Sequence changes in an antibody Fv against MazF4

The target was the endoribonuclease MazF4 of Mycobacterium tuberculosis: MNAPLRGQVYRCDLGYGAKPWLIVSNNARNRHTADVVAVRLTTTRRTIPTWVAMGPSDPLTGYVNADNIETLGKDELGDYLGEVTPATMNKINTALATALGLPWP

The starting Fv, with heavy (HC) and light (LC) chains each numbered sequentially: VH: QVQLQQSGPRLVRPSQTLSLTCAISGDSISSEKVSWSWIRQSPSRGLEWLGRTRTRPGLTNYYAVSVKSRITVNPDTSRNQFTLQLNSVTPEDTALYYCARLNTDDKKGGKFDYWGQGTLVTVSS VL: QSALTQPASVSGSPGQSITISCTGTSSDVDYLNYLSWYQQHPDKAPKVLLYDVSKRPSGVSSRFSGSKSGNTASLTISGLQAEDQADYHCSSVLKPRVRVFGGGTKLTVL

Modelled complex:
Amino acid sequence: MNAPLRGQVYRCDLGYGAKPWLIVSNNARNRHTADVVAVRLTTTRRTIPTWVAMGPSDPLTGYVNADNIETLGKDELGDYLGEVTPATMNKINTALATALGLPWP
Amino acid sequence: QVQLQQSGPRLVRPSQTLSLTCAISGDSISSEKVSWSWIRQSPSRGLEWLGRTRTRPGLTNYYAVSVKSRITVNPDTSRNQFTLQLNSVTPEDTALYYCARLNTDDKKGGKFDYWGQGTLVTVSS
Amino acid sequence: QSALTQPASVSGSPGQSITISCTGTSSDVDYLNYLSWYQQHPDKAPKVLLYDVSKRPSGVSSRFSGSKSGNTASLTISGLQAEDQADYHCSSVLKPRVRVFGGGTKLTVL
């Protein structure tokens, strides 16, 4: 199985049903460790700076919640659902920086 | 018709390992969109979820923090059953133990829709 | 100690409606959307009544209904009957990978 990559979405059942998770960890980590860092996708609507709406070219509808960050084992990842567009990933990068209090533009 | 049948010893001495088996009929332990849990019940703590297993390759087990260092839940696909092993038991592990199926087939949070008959395990000298 | 709080007991008379609460902390609000309810008669295993707050499995009476407001979920039993006398338990996933049960509520039908 190829290493999961940043920007890819997988289903993962953490005990409350299989939910979509977006990989946000760097690809060196993704290739060389047993786990990845991911953020949850949800169909719940919220309009706050740490939530990013999926665009029409993204693999799923709904929102990425950049406040909901988890370390997922590669052995917890289920079905591959597609890859988020670069434009949406740029917004997610900003949302992650906001959620984590990182300095940046 | 799904049935879960429990077996195992009912008296265990402190510091030993509690071992229970849950045999499944009317379903396969390898069924997708379900997972298989152990839950215990005592008057002082009520129902406590202990852990679960799934049999899809590459998928991991989850355990309650309170027992994580002592518990193992293992599937046995050849016998269509799963087991509980709880190491280093104390009298506080005395409880009525259930196995149960968590069904998440509707893509929601799931429900424990089938339960074993229960096994009262006493931990005593 | 359970992270979901239920009253230890409730009572009602036949024909009445009663409500059993299940309260998490304020940080549990989103996870309470996965809450389920179980009925347990003496010497029997629990039986699921509701899941995902308000959904009823096939075969469960419409007298059982569920709702959620904030960090509190509620089970309502309308048209109370003698056979409803049992213990009632709530359960949810309060954080990824970990499932919890409430402390349980004993319902007495007077």

All structures and outcomes here were computed rather than measured, and real binding may differ.

Variant 1. The changes were HC R54K in CDR-H2 and HC G109S in CDR-H3. The starting design, the first incumbent, could not be placed reliably on the target, so its contacts were unknown. The pair was predicted to reduce affinity and was dropped. The variant's placement was also uncertain, leaving no structural explanation.

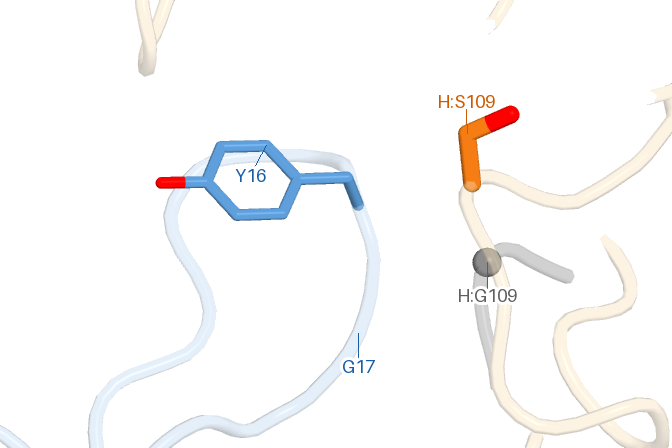
HC G109S near target Y16 and G17, with the old side chain gray, the new one orange and target residues blue. These views use one predicted model apiece and draw its polar contacts as dashes; the description keeps to bonds found in a majority of the models.

Variant 2. HC K107E and HC K108Y replaced two CDR-H3 lysines, whose partners were unknown, with an acid and an aromatic residue. With these changes the complex was expected to be less stable, and the incumbent stayed. No dependable binding geometry emerged to show why.

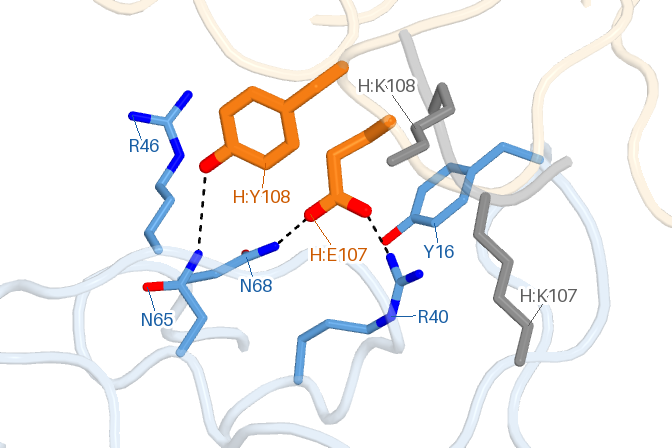
HC K107E and K108Y near target Y16, R40, R46, N65 and N68, with the old binder laid onto the new pose.

Variant 3. HC R54K was paired with HC T104W, which put a bulky ring into CDR-H3. Neither old residue had assignable contacts. The complex was predicted to form less readily, so the pair was set aside. The pose remained unresolved, and the loss could not be traced to either change.

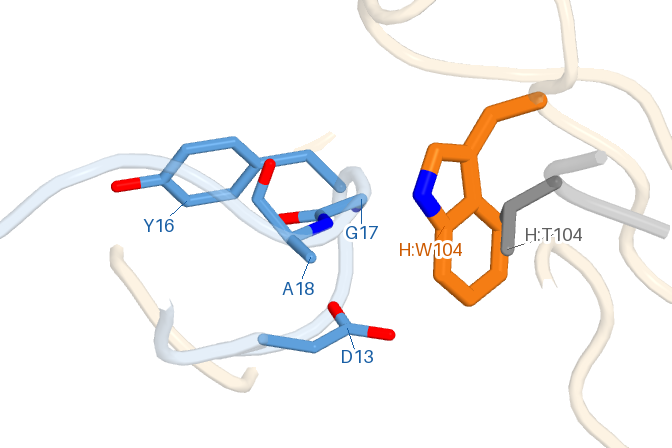
HC T104W near target D13, Y16, G17 and A18.

Variant 4. LC V93M and LC V98I enlarged two CDR-L3 valines, again without known partners. The variant was computed to be roughly neutral for affinity and was not kept. It too lacked a reliable pose, so it revealed little about either site.

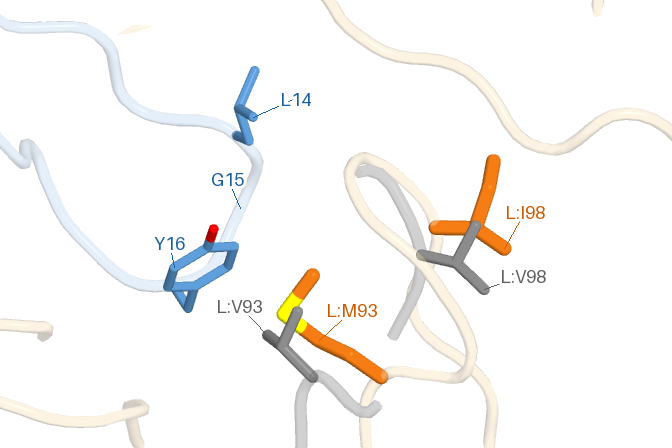
LC V93M and V98I near target L14, G15 and Y16.

Variant 5. LC D30E lengthened an acidic side chain in CDR-L1, and LC L94A trimmed a leucine in CDR-L3. What the old residues touched was uncertain. With both changes the complex was expected to be more stable, and this variant became the incumbent. LC E30 formed a salt bridge with target R40, while LC A94 had no consistent contact. Glutamate's extra reach may have helped, but the two changes were not tested apart.

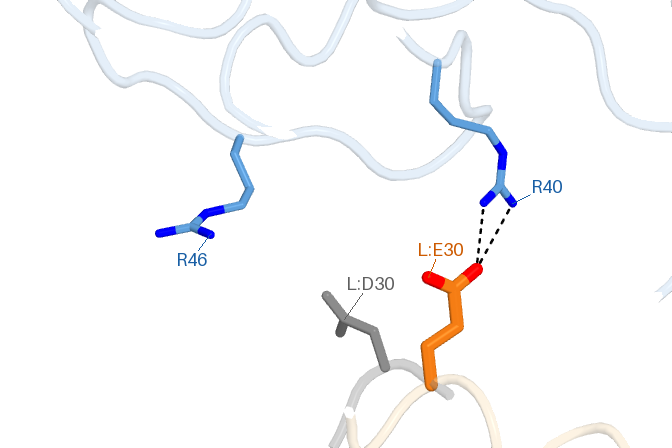
LC D30E near target R40 and R46.

Variant 6. HC L59P replaced a CDR-H2 leucine whose backbone hydrogen-bonded to target D75. The complex was predicted to form about as readily, and the incumbent stayed. Proline, which has no amide hydrogen, lost that bond. Also gone were the contacts of HC T60 with target E76, HC K108 with target G17 and LC E30 with target R40. New hydrogen bonds from HC Y62 and HC D106 to the target backbone, at D13 and A18 respectively, may have compensated.

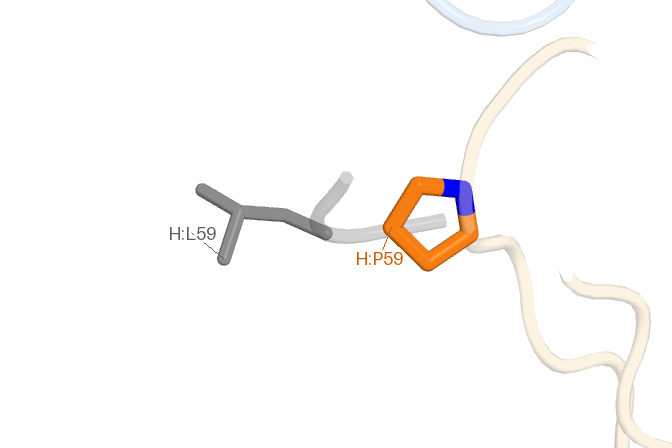
HC L59P, with the old binder laid onto the new pose and no target residue close enough to draw.

Variant 7. HC R56S was combined with HC L59P. The arginine had hydrogen-bonded to the backbone of target L77, and the leucine's backbone to target D75. The predicted effect on affinity was about neutral, and the pair was not kept. Neither new residue held a contact, and the HC T60 and K108 contacts disappeared again. Gains elsewhere plausibly balanced this: HC Y62 bonded to the backbone of target D13, HC T104 lay against target Y16, and LC E30 bonded to target N68.

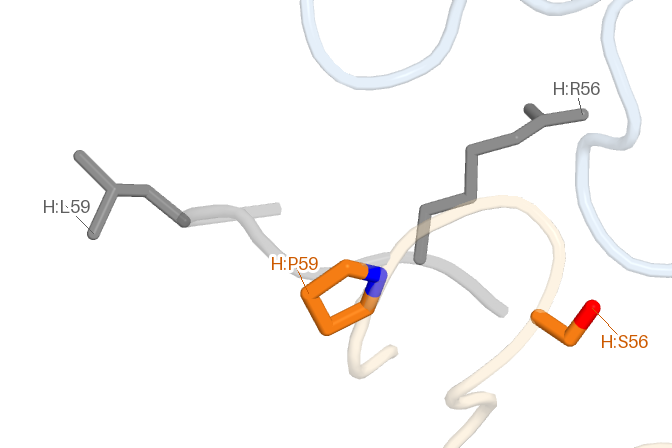
HC R56S and L59P, with the old binder laid onto the new pose and no target residue within drawing range.

Variant 8. HC S35F put an aromatic ring in place of a CDR-H1 serine that made no persistent target contact. The complex was expected to be far more stable, and the variant became the incumbent. HC F35 packed against target D13 and G15. In CDR-H2, HC P57 now met target E76 and L77, and HC G58 formed a backbone-to-backbone hydrogen bond with target D75, although LC Y34 lost its packing on target K19. As the only change, HC S35F earned the credit. Glycine leaves the target backbone exposed, and the ring probably filled a space over it that serine could not.

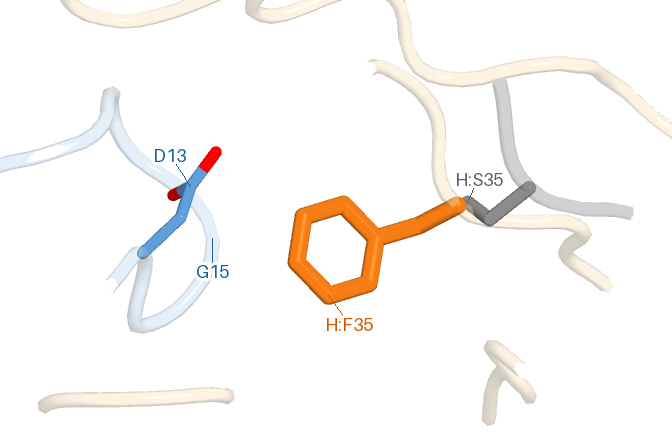
HC S35F near target D13 and G15.

Variant 9. HC G58Y replaced the glycine bonded to target D75, and HC L102A shortened a CDR-H3 leucine that grazed target G15. The complex was predicted to form far less readily, and both changes were dropped. The binder could no longer be placed reliably. Tyrosine may have strained a loop shape that needed glycine, or alanine may have removed internal support, but no contacts were available to decide.

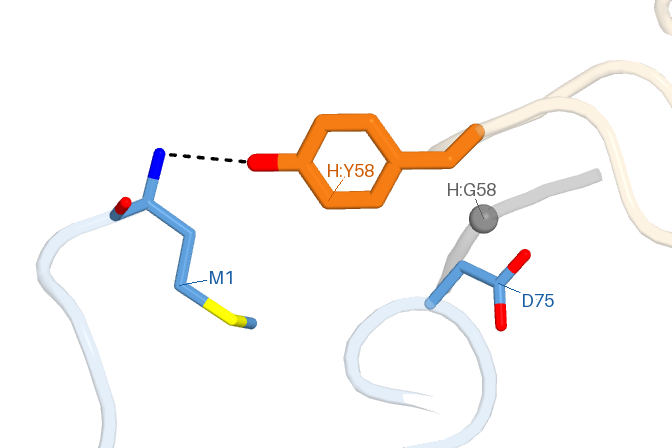
HC G58Y near target M1 and D75.

Variant 10. HC G58S altered the same glycine, while HC T60S removed a methyl group from a threonine resting against target D75 and E76. The pair was predicted to reduce affinity and was not kept. HC S58 touched target D75 and bonded to its backbone, but HC S60 only brushed the two acids. HC P57 lost its packing on target E76 and L77, as did HC Y62 on target E76. A looser CDR-H2 probably outweighed new contacts with target G15 and K19.

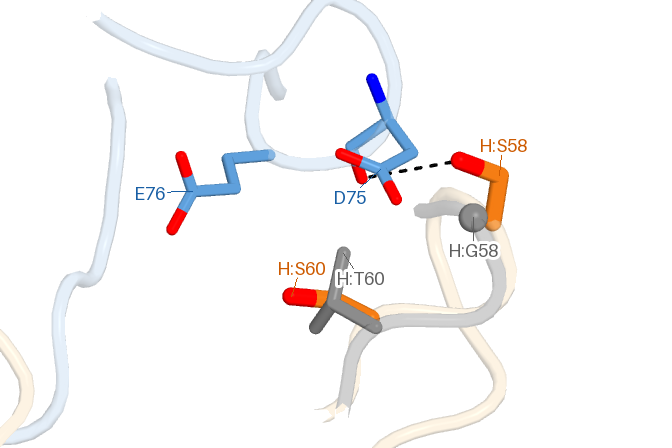
HC G58S and T60S near target D75 and E76.

Variant 11. HC F35R exchanged the ring covering target D13 and G15 for a positive charge, and HC G109L enlarged a glycine that lightly touched target G15 and Y16. The complex was expected to be far less stable, so the incumbent stayed. No trustworthy pose remained. Arginine may have been a poor substitute for a flat ring, despite the nearby acid, or leucine may have crowded CDR-H3.

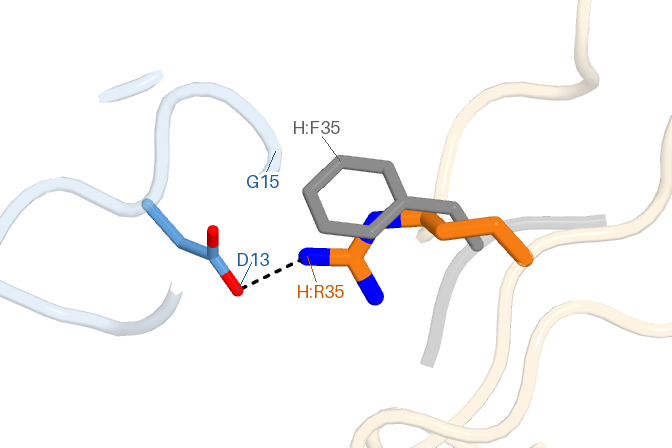
HC F35R near target D13 and G15.

Variant 12. The changes were HC T104R and LC P96Y. The threonine had hydrogen-bonded to target D13 and leaned on target Y16, while the CDR-L3 proline sat against target L14 and E70. The complex was predicted to form far less readily, and the pair was discarded. With the placement again uncertain, the cause was unclear, though either large side chain might have overfilled its site.

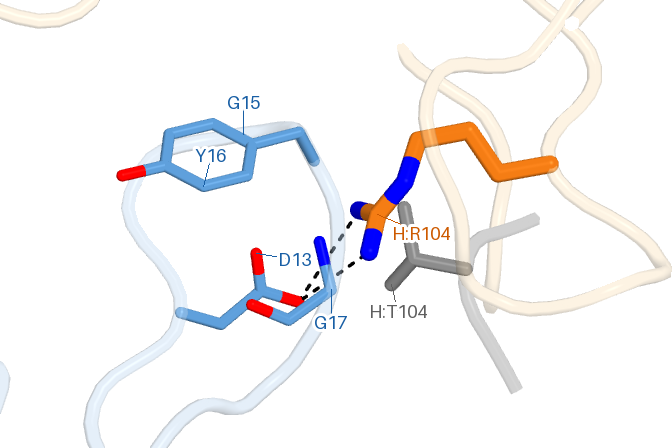
HC T104R near target D13, G15, Y16 and G17.

Variant 13. HC T60L alone replaced the threonine beside target D75 and E76 with a larger, nonpolar residue. It was predicted to reduce affinity and was dropped. Leucine still met both acids, but HC P57 lost its packing on target E76, L77 and G78. The gains, including a salt bridge from HC R54 to target D13, evidently fell short. Leucine's bulk probably shifted CDR-H2, and together with variant 10 this suggested that threonine's size and shape suited the site.

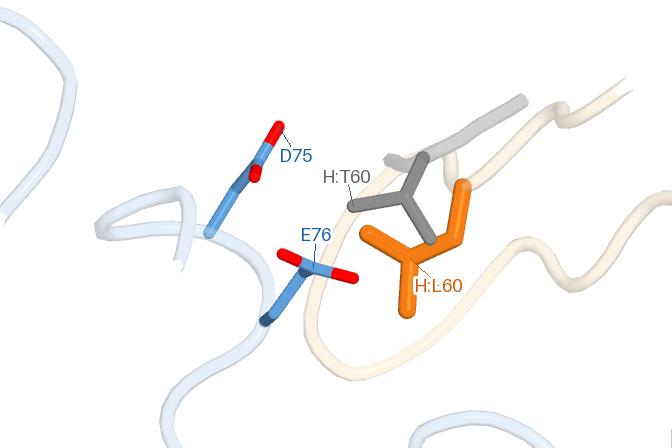
HC T60L near target D75 and E76.

Variant 14. HC R52N replaced a CDR-H2 arginine in marginal contact with target L14 and E76, and HC G58R replaced the glycine bonded to target D75. The complex was expected to be less stable, and the incumbent stayed. HC N52 had no lasting contact, and HC R58 lay against target D75 without the backbone bond. HC R54 again paired with target D13, while HC P57 again lost its three contacts. A side chain at HC position 58 may have disturbed the loop, although that change was never isolated.

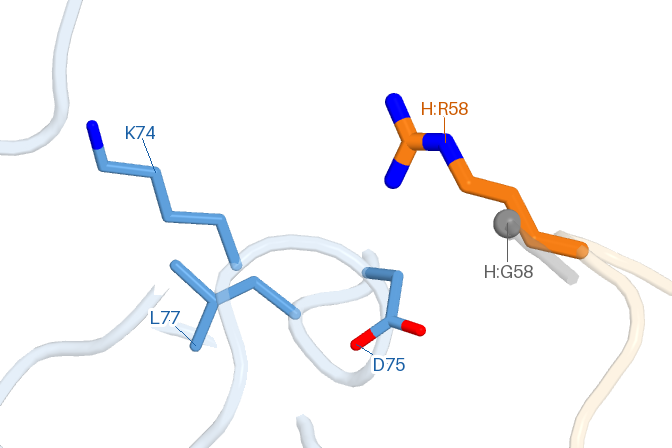
HC G58R near target K74, D75 and L77.

Variant 15. HC L59P was combined with HC G110I in CDR-H3. In this incumbent the leucine only grazed target D75, and the glycine had no regular partner. The complex was predicted to form more readily, and the variant became the incumbent. HC P59 kept the faint contact, while HC I110 packed against target Y16. HC R54 gained the salt bridge with target D13, and HC T104 settled against target D13 and G15. HC Y62 lost its packing on target E76, and LC R99 its bond to the backbone of target G15. Nonpolar contact with target Y16 was a likely contributor, since the proline alone had been neutral in an earlier incumbent, but the isoleucine was not tested separately.

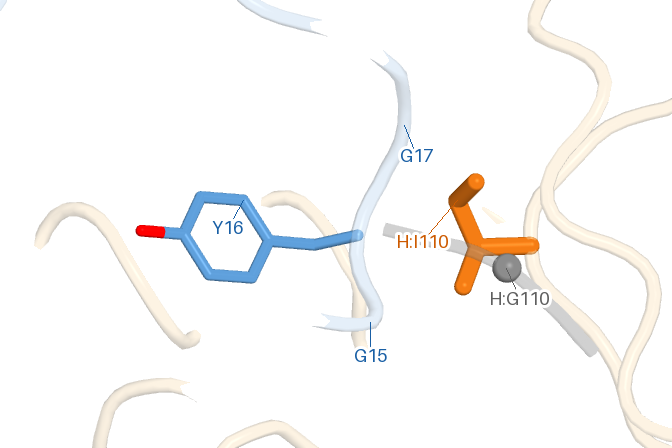
HC G110I near target G15, Y16 and G17.

Variant 15 was the best design overall, carrying HC S35F, L59P and G110I with LC D30E and L94A. It had a confidently modelled interface and was predicted to bind far better than the start.

Its sequence: VH: QVQLQQSGPRLVRPSQTLSLTCAISGDSISSEKVFWSWIRQSPSRGLEWLGRTRTRPGPTNYYAVSVKSRITVNPDTSRNQFTLQLNSVTPEDTALYYCARLNTDDKKGIKFDYWGQGTLVTVSS VL: QSALTQPASVSGSPGQSITISCTGTSSDVEYLNYLSWYQQHPDKAPKVLLYDVSKRPSGVSSRFSGSKSGNTASLTISGLQAEDQADYHCSSVAKPRVRVFGGGTKLTVL

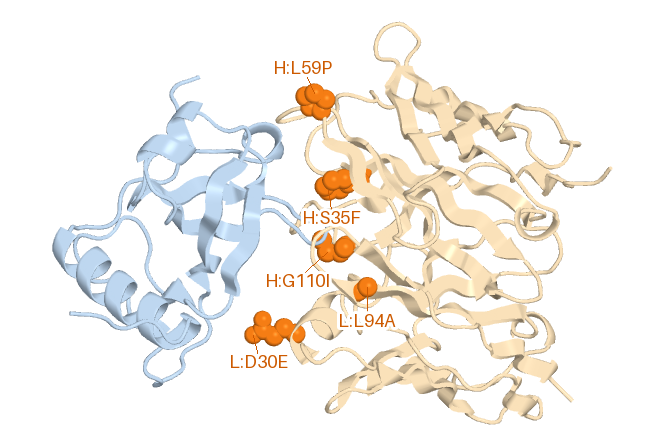
The whole final complex, with the target pale blue, the binder pale orange and side chains that differ from the start as orange spheres.

Against MazF4, the predictions favored a binder that closely covered the target loop from D13 to Y16. The clearest preference was for phenylalanine at HC position 35, over target D13 and G15. Target Y16 was surrounded by aromatic and aliphatic side chains from HC I110 and LC Y31, Y34 and V93, while LC P96 and R97 held target L14.

Complementary charges accompanied this packing: HC R54 with target D13, HC D106 with target K19, and LC R97 with target E76. HC T104 added a hydrogen bond to target D13. LC E30 belonged to a favored pair of changes, but its salt bridge was not among the final contacts. At the second patch, target D75 to G78, the predictions favored compact CDR-H2 residues: HC P57 and T60 for packing and HC G58 for the backbone bond.

They disfavored leucine at HC position 60 and, on the evidence of paired changes only, replacing HC G58, placing arginine at HC position 35, or adding bulk at HC positions 104 and 109 or LC position 96. Extra contacts elsewhere, even a salt bridge, did not rescue any variant that lost the packing of HC P57.